Side-chain swaps in a nanobody against a Pseudonocardia DUF4333 protein

The starting design is a 121-residue nanobody: QVQLVESGGGLVQAGGSLRLSCAASGFTFSVWRMEWYRQAPGKEREGVALAEPNGHGTRYADSVKGRFTISRDNAKNTVYLQMNSLKPEDTAVYYCNVWVTPAPGRLSGYWGQGTQVTVSA

Its target is a DUF4333 domain-containing protein from Pseudonocardia, possibly just one domain of it: MTTSHPRLRAALLLAGAAGLTLLTACGTSAPADAVEQQIVSQLGAATADCPDDLDGTVGAVLTCSATDATGSFDVTVTVTSLTGSDIAFDMERVS

All structures and binding outcomes here are computed rather than measured. Numbering is sequential along each chain, not by an antibody scheme, and residues are the binder's unless marked as the target's.

The nanobody sits mainly on its CDR3 loop. The backbones of Gly105, Leu107 and Gly109 hydrogen-bond to those of target Phe89, Ile87 and Ser85, running alongside a target strand. Trp99 lies against a target loop at Thr28, Ala30 and Pro31. In CDR1, Trp32 rests on a target helix and Arg33 forms a salt bridge with target Asp53. Each round alters the parent, the best design so far.

Round 1. Problem: Leu107 nestles against target Ala30, Ala34 and Phe89, and Ser108 hydrogen-bonds to target Asp86. Would Leu107→Gly + Ser108→Ile disrupt binding? Solution: Yes, predicted binding is severely disrupted, and the parent stays. The model cannot place this variant reliably, but glycine plausibly empties a hydrophobic site, and isoleucine cannot supply serine's hydrogen bond.

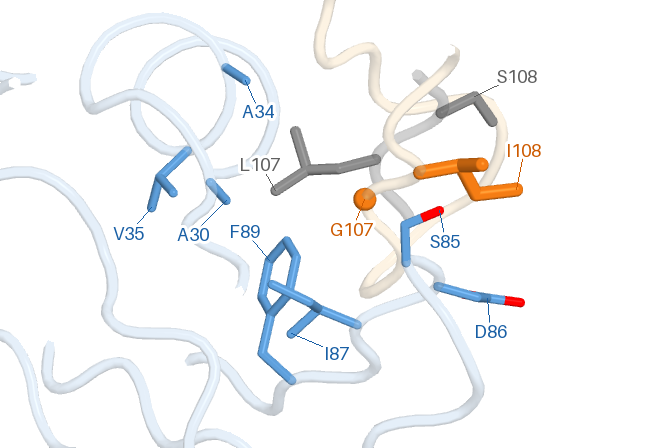
Leu107→Gly + Ser108→Ile, with old side chains gray, new ones orange, and target residues including Ala34, Asp86 and Phe89 blue. In every panel, a dashed line is a polar contact in that particular model; some don't hold up in repeat predictions, and the text doesn't count them.

Round 2. Problem: Thr101 touches target Ala34 and Gln38, Pro104 meets target Gln42, and Ser108 bonds to target Asp86. Does Thr101→Asp + Pro104→Leu + Ser108→Ala leave binding intact? Solution: No, it impairs predicted binding. The binder shifts, Asp101 and Leu104 only graze the target helix, and Ala108 touches target Asp86 without a hydrogen bond. Any of these losses could matter.

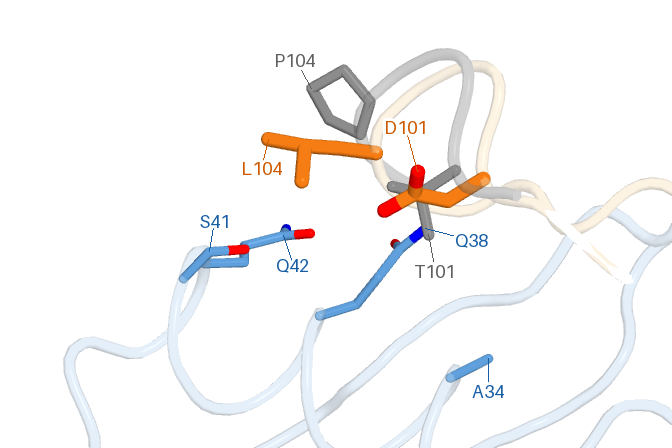
Thr101→Asp + Pro104→Leu with target Ala34, Gln38 and Gln42.

Round 3. Problem: Gly105 bonds to target Gln38 and Phe89, Ser108 to target Asp86, and Gly109 to target Ser85. Should the Gly105→Ser + Ser108→Arg + Gly109→Tyr variant bind worse than the parent? Solution: No, it is predicted to bind better and becomes the parent. The backbone pairing persists, Arg108 forms a salt bridge with target Asp86, and Tyr109 leans on target Thr28 and Ser85. In the shifted pose, Tyr37, Asn97 and Trp99 hydrogen-bond to target Thr28. Charge pairing and added packing probably outweigh some bonds lost at target Gln38, though no single swap can take the credit.

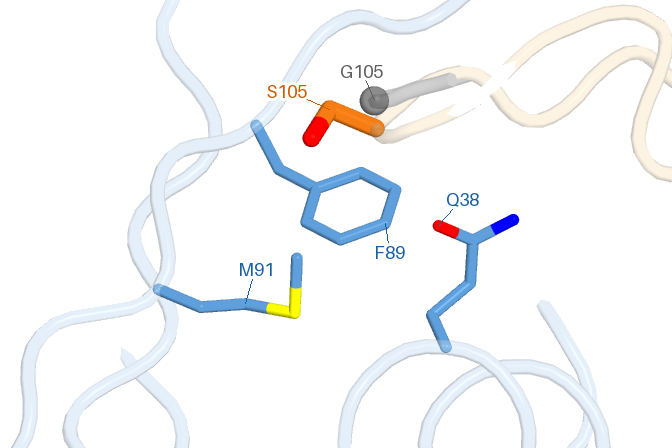
Gly105→Ser with target Gln38, Phe89 and Met91.

Round 4. Problem: The Ser105 backbone bonds to target Gln38 and Phe89, while Tyr109 covers target Thr28 and Ser85. How would Ser105→Phe + Tyr109→Asn change the interaction? Solution: It would weaken it, the model suggests. Phe105 reaches target Gln42 and Met91, but Asn109 leaves target Thr28, which also loses its bonds to Tyr37 and Asn97. The new packing seems insufficient compensation.

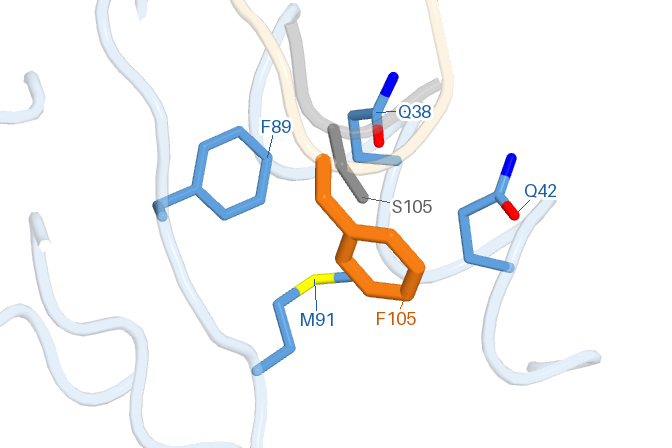
Ser105→Phe with target Gln38, Gln42, Phe89 and Met91.

Round 5. Problem: Framework Ala49 has no lasting contact, Trp99 spans target Thr28 to Pro31 and Ile87, and Tyr109 covers target Thr28 and Ser85. Does Ala49→Leu + Trp99→Tyr + Tyr109→Phe help or hurt? Solution: It hurts predicted binding. Leu49 stays uninvolved, Tyr99 loses target Ile87, and Phe109 leaves target Thr28 for target Leu82 and Ile87. The Tyr37 and Asn97 bonds go too, suggesting that aromatic rings are not freely interchangeable here.

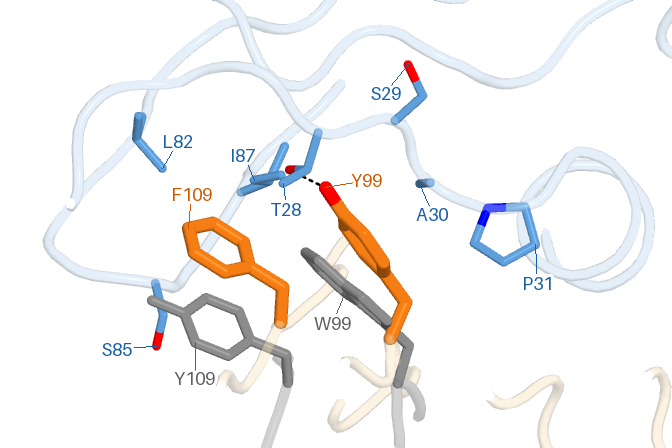
Trp99→Tyr + Tyr109→Phe with target Thr28, Pro31, Leu82 and Ile87.

Round 6. Problem: Ala103 brushes target Gln38, Arg106 rests on target Ala88, and Arg108 pairs with target Asp86. What would you expect Ala103→Asp + Arg106→Gly + Arg108→His to do to binding? Solution: It is expected to weaken it greatly. No dependable pose emerges, so contacts cannot explain this. Removing arginines and adding an acid may suit the acidic target surface poorly.

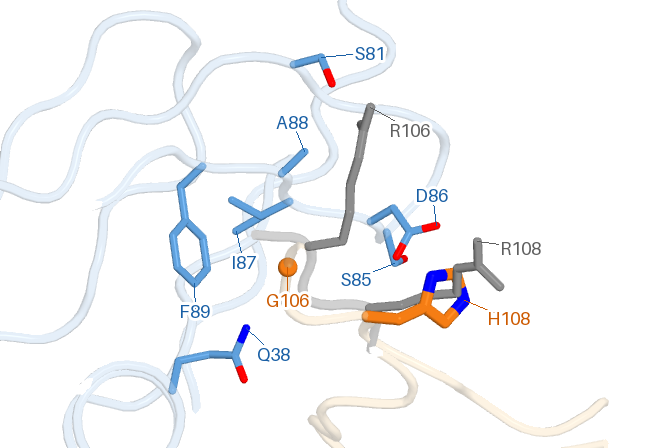
Arg106→Gly + Arg108→His with target Ser85, Asp86 and Ala88.

Round 7. Problem: Framework Gly47 makes no consistent contact, and Pro102 only skims target Asp86. Would Gly47→Ile + Pro102→Arg disrupt binding? Solution: No, it enhances predicted binding, giving a new parent. Neither new residue holds the target steadily, so the effect may be indirect. The binder resettles, bringing Trp99 onto target Ala25 and Leu107 onto target Ala34, although Glu35 nears the similarly charged target Asp53.

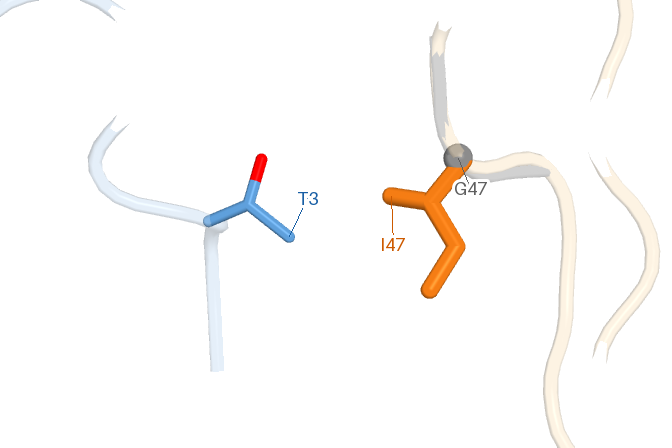
Gly47→Ile with target Thr3, the old binder overlaid on the new pose.

Round 8. Problem: Ser105 bonds to target Gln38 and Phe89, Arg108 pairs with target Asp86, and Tyr109 touches target Ala25, Thr28 and Ser85. Does Ser105→Gly + Arg108→Gly + Tyr109→Gly leave binding intact? Solution: No, it badly impairs modelled binding. The backbone bonds survive, but the salt bridge, the tyrosine packing and the Tyr37 and Asn97 bonds vanish. Backbone pairing apparently needs side-chain support.

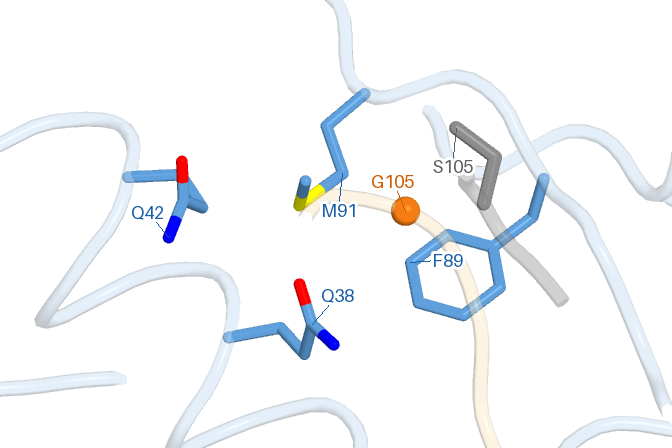
Ser105→Gly with target Gln38, Gln42, Phe89 and Met91.

Round 9. Problem: Pro104 lies against target Gln42, and Tyr109 against target Ala25, Thr28 and Ser85. Should Pro104→Glu + Tyr109→Val bind worse than the parent? Solution: Yes, it is predicted to bind far worse. Glu104 still meets target Gln42, but Val109 misses target Thr28, whose bonds to Tyr37, Asn97 and Trp99 disappear. Valine may be too short to support that loop.

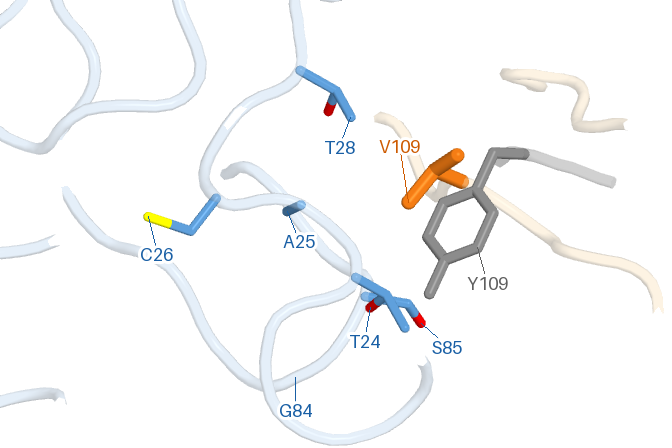
Tyr109→Val with target Ala25, Thr28 and Ser85.

Round 10. Problem: Thr101 hydrogen-bonds to target Gln38, while Arg106 touches target Ala88 and now forms a salt bridge with target Asp86. How would Thr101→Ser + Arg106→His change the interaction? Solution: It is predicted to strengthen it, and this variant becomes the parent. Ser101 keeps the bond, while His106 hydrogen-bonds to target Asp86 and fits against it and target Ala88. Val31, Pro53 and Leu107 gain contacts on the target helix. A closer fit may repay the lost salt bridge.

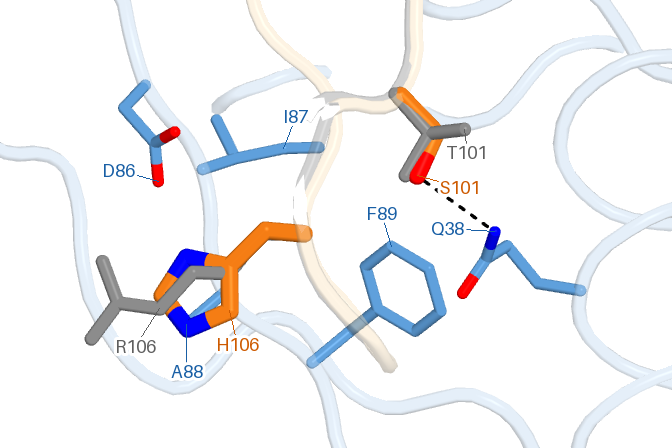
Thr101→Ser + Arg106→His with target Gln38, Asp86 and Ala88.

Round 11. Problem: Ser105 bonds to target Gln38 and Phe89, and Leu107 sits among target Ala34, Val35 and Phe89. Does Ser105→Gln + Leu107→Phe help or hurt? Solution: It hurts computed binding. Gln105 adds target Met91 and Phe107 touches more of the helix and strand, but Val31, Trp32 and Pro53 lose helix contacts. The extra bulk may ease CDR1 and CDR2 away.

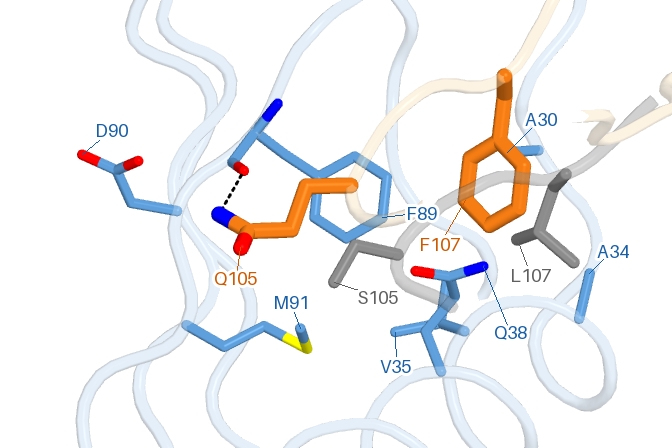
Ser105→Gln + Leu107→Phe with target Ala34, Val35, Phe89 and Met91.

Round 12. Problem: Pro104 meets target Gln42, and Ser105 bonds to target Gln38 and Phe89. What, if anything, would you expect from Pro104→Tyr + Ser105→Trp? Solution: Much weaker predicted binding. Tyr104 keeps target Gln42 and Trp105 lies against target Leu43, Phe89 and Met91, while Trp99 loses target Ala25. These contacts hardly explain so large a drop; losing proline's rigidity may contribute.

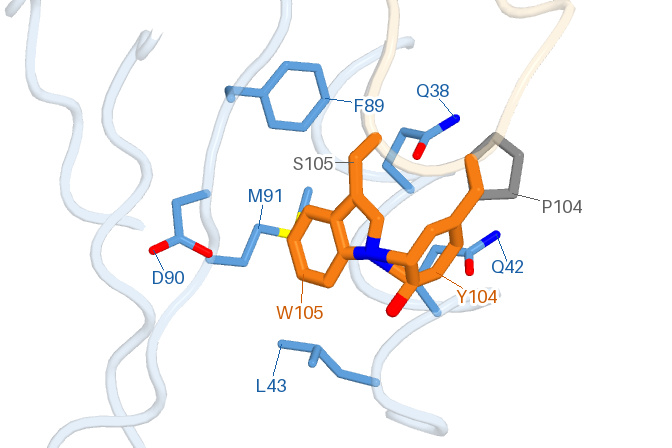
Pro104→Tyr + Ser105→Trp with target Gln42, Leu43, Phe89 and Met91.

Round 13. Problem: Leu107 touches target Ala34, Val35 and Phe89, and Tyr109 covers target Ala25, Cys26, Thr28 and Ser85. Would Leu107→Ile + Tyr109→Arg disrupt binding? Solution: Yes, modelled binding is heavily disrupted. Ile107 retains leucine's partners, but Arg109 turns to target Gly27, and Tyr37 and Asn97 lose their bonds to target Thr28. The missing ring is a likely, though unisolated, cause.

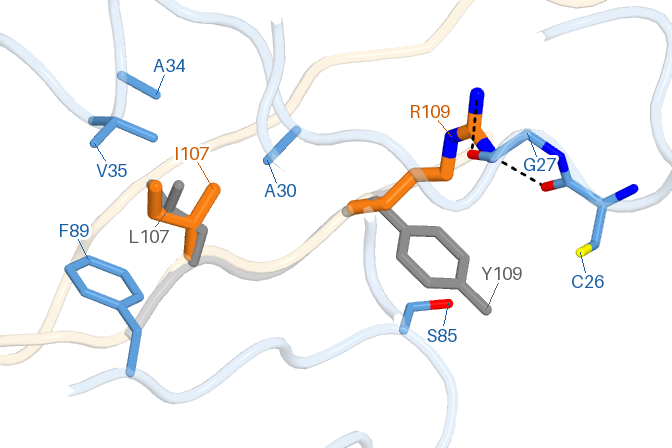
Leu107→Ile + Tyr109→Arg with target Gly27, Ala34 and Phe89, the old binder overlaid on the new pose.

Round 14. Problem: Pro104 meets target Gln42, Ser105 bonds to target Gln38 and Phe89, and Arg108 pairs with target Asp86. Does Pro104→Val + Ser105→Thr + Arg108→Tyr leave binding intact? Solution: No, predicted binding falls sharply. Val104 and Thr105 keep those contacts, but Tyr108 touches target Asp86 without a complementary charge. That loss, with helix contacts lost by Val31, Pro53 and Leu107, may explain the fall.

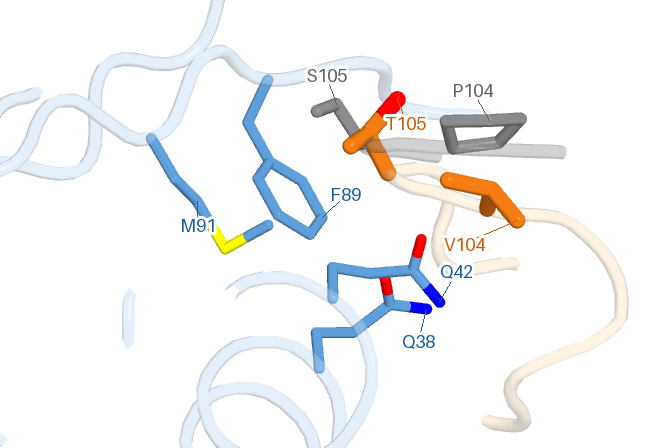
Pro104→Val + Ser105→Thr with target Gln38, Gln42 and Phe89.

Round 15. Problem: Ser105 bonds to target Gln38 and Phe89, His106 holds target Asp86 and Ala88, and Tyr109 covers target Ala25, Cys26, Thr28 and Ser85. Should Ser105→Gly + His106→Arg + Tyr109→Glu bind worse than the parent? Solution: Yes, worse in the prediction. Gly105 keeps the backbone bonds, but Arg106 misses target Asp86. Glu109 hydrogen-bonds to target Thr28 while Tyr37 and Asn97 stop doing so, and it seems a poor substitute for broad ring packing.

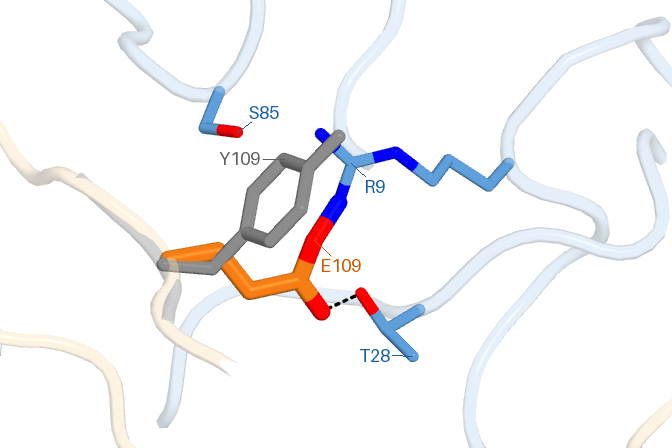
Tyr109→Glu with target Arg9, Thr28 and Ser85, the old binder overlaid on the new pose.

Round 16. Problem: Ser101 and the Ser105 backbone both hydrogen-bond to target Gln38. How would Ser101→Leu + Ser105→Pro change the interaction? Solution: It would greatly weaken it, by prediction. Leu101 touches target Gln38 and Pro105 still pairs with target Phe89, but neither bonds to the glutamine. Leucine lacks a hydroxyl and proline a backbone NH, which probably matters beside this polar residue.

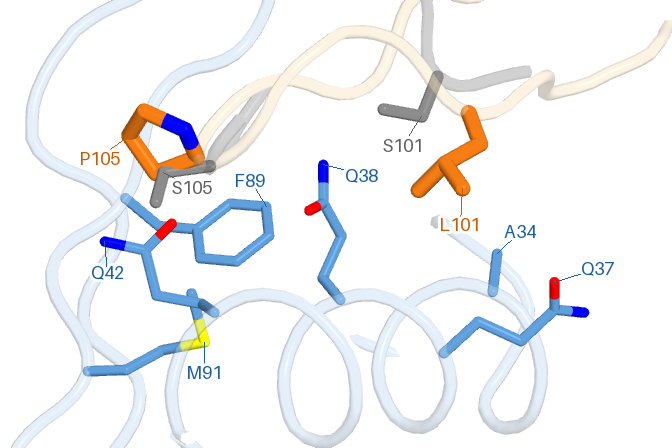
Ser101→Leu + Ser105→Pro with target Gln38, Gln42 and Phe89.

Round 17. Problem: Trp99 spreads over target Ala25, Thr28 to Pro31 and Ile87, and Tyr109 over target Ala25, Cys26, Thr28 and Ser85. Does Trp99→Leu + Tyr109→Arg help or hurt? Solution: It hurts predicted binding greatly. Leu99 retains only target Ala30 and Pro31, Arg109 bonds to the backbone of target Ser29, and the network around target Thr28 unravels. This loop seems to need broad rings against it.

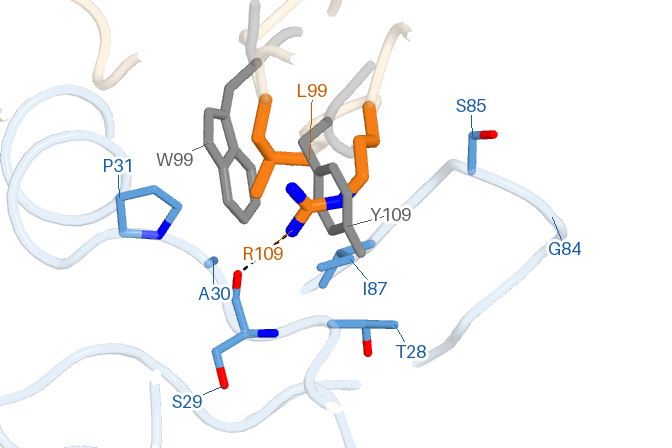
Trp99→Leu + Tyr109→Arg with target Thr28, Ser29, Pro31 and Ser85.

The best design comes from round 10 and is predicted to bind far better than the start. It carries Gly47→Ile + Thr101→Ser + Pro102→Arg + Gly105→Ser + Arg106→His + Ser108→Arg + Gly109→Tyr.

Its sequence is: QVQLVESGGGLVQAGGSLRLSCAASGFTFSVWRMEWYRQAPGKEREIVALAEPNGHGTRYADSVKGRFTISRDNAKNTVYLQMNSLKPEDTAVYYCNVWVSRAPSHLRYYWGQGTQVTVSA

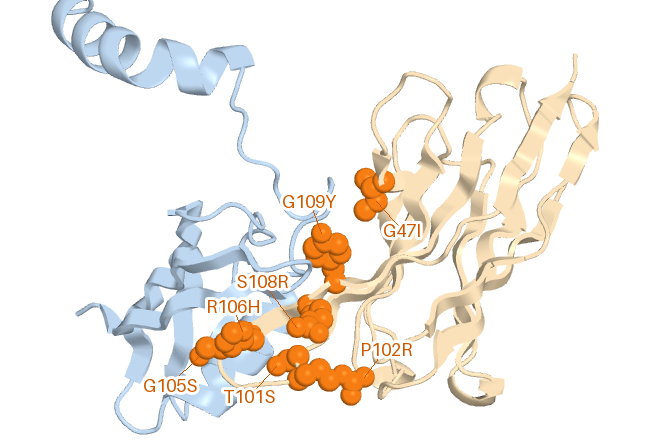
The final complex, with the target pale blue, the binder pale orange and side chains that differ from the start as orange spheres.

Against this target, the predictions favor a CDR3 whose backbone at 105, 107 and 109 pairs with target Phe89, Ile87 and Ser85. They favor leucine at 107 between helix and strand, with histidine at 106 and positively charged arginine at 108 facing target Asp86. Trp99 and Tyr109 supply broad rings for the loop around target Thr28, supported by Tyr37 and Asn97. Beside target Gln38 and Gln42, small polar residues at 101 and 105 and proline at 104 fare best, while Ile47 and Arg102 may help indirectly as a pair.

The predictions disfavor replacing Tyr109, which always coincides with losing the Tyr37 and Asn97 bonds. They also disfavor shrinking Trp99, putting bulk or proline at 105, and removing the charge at 108. Because every round combines swaps, these preferences for single positions remain inferences.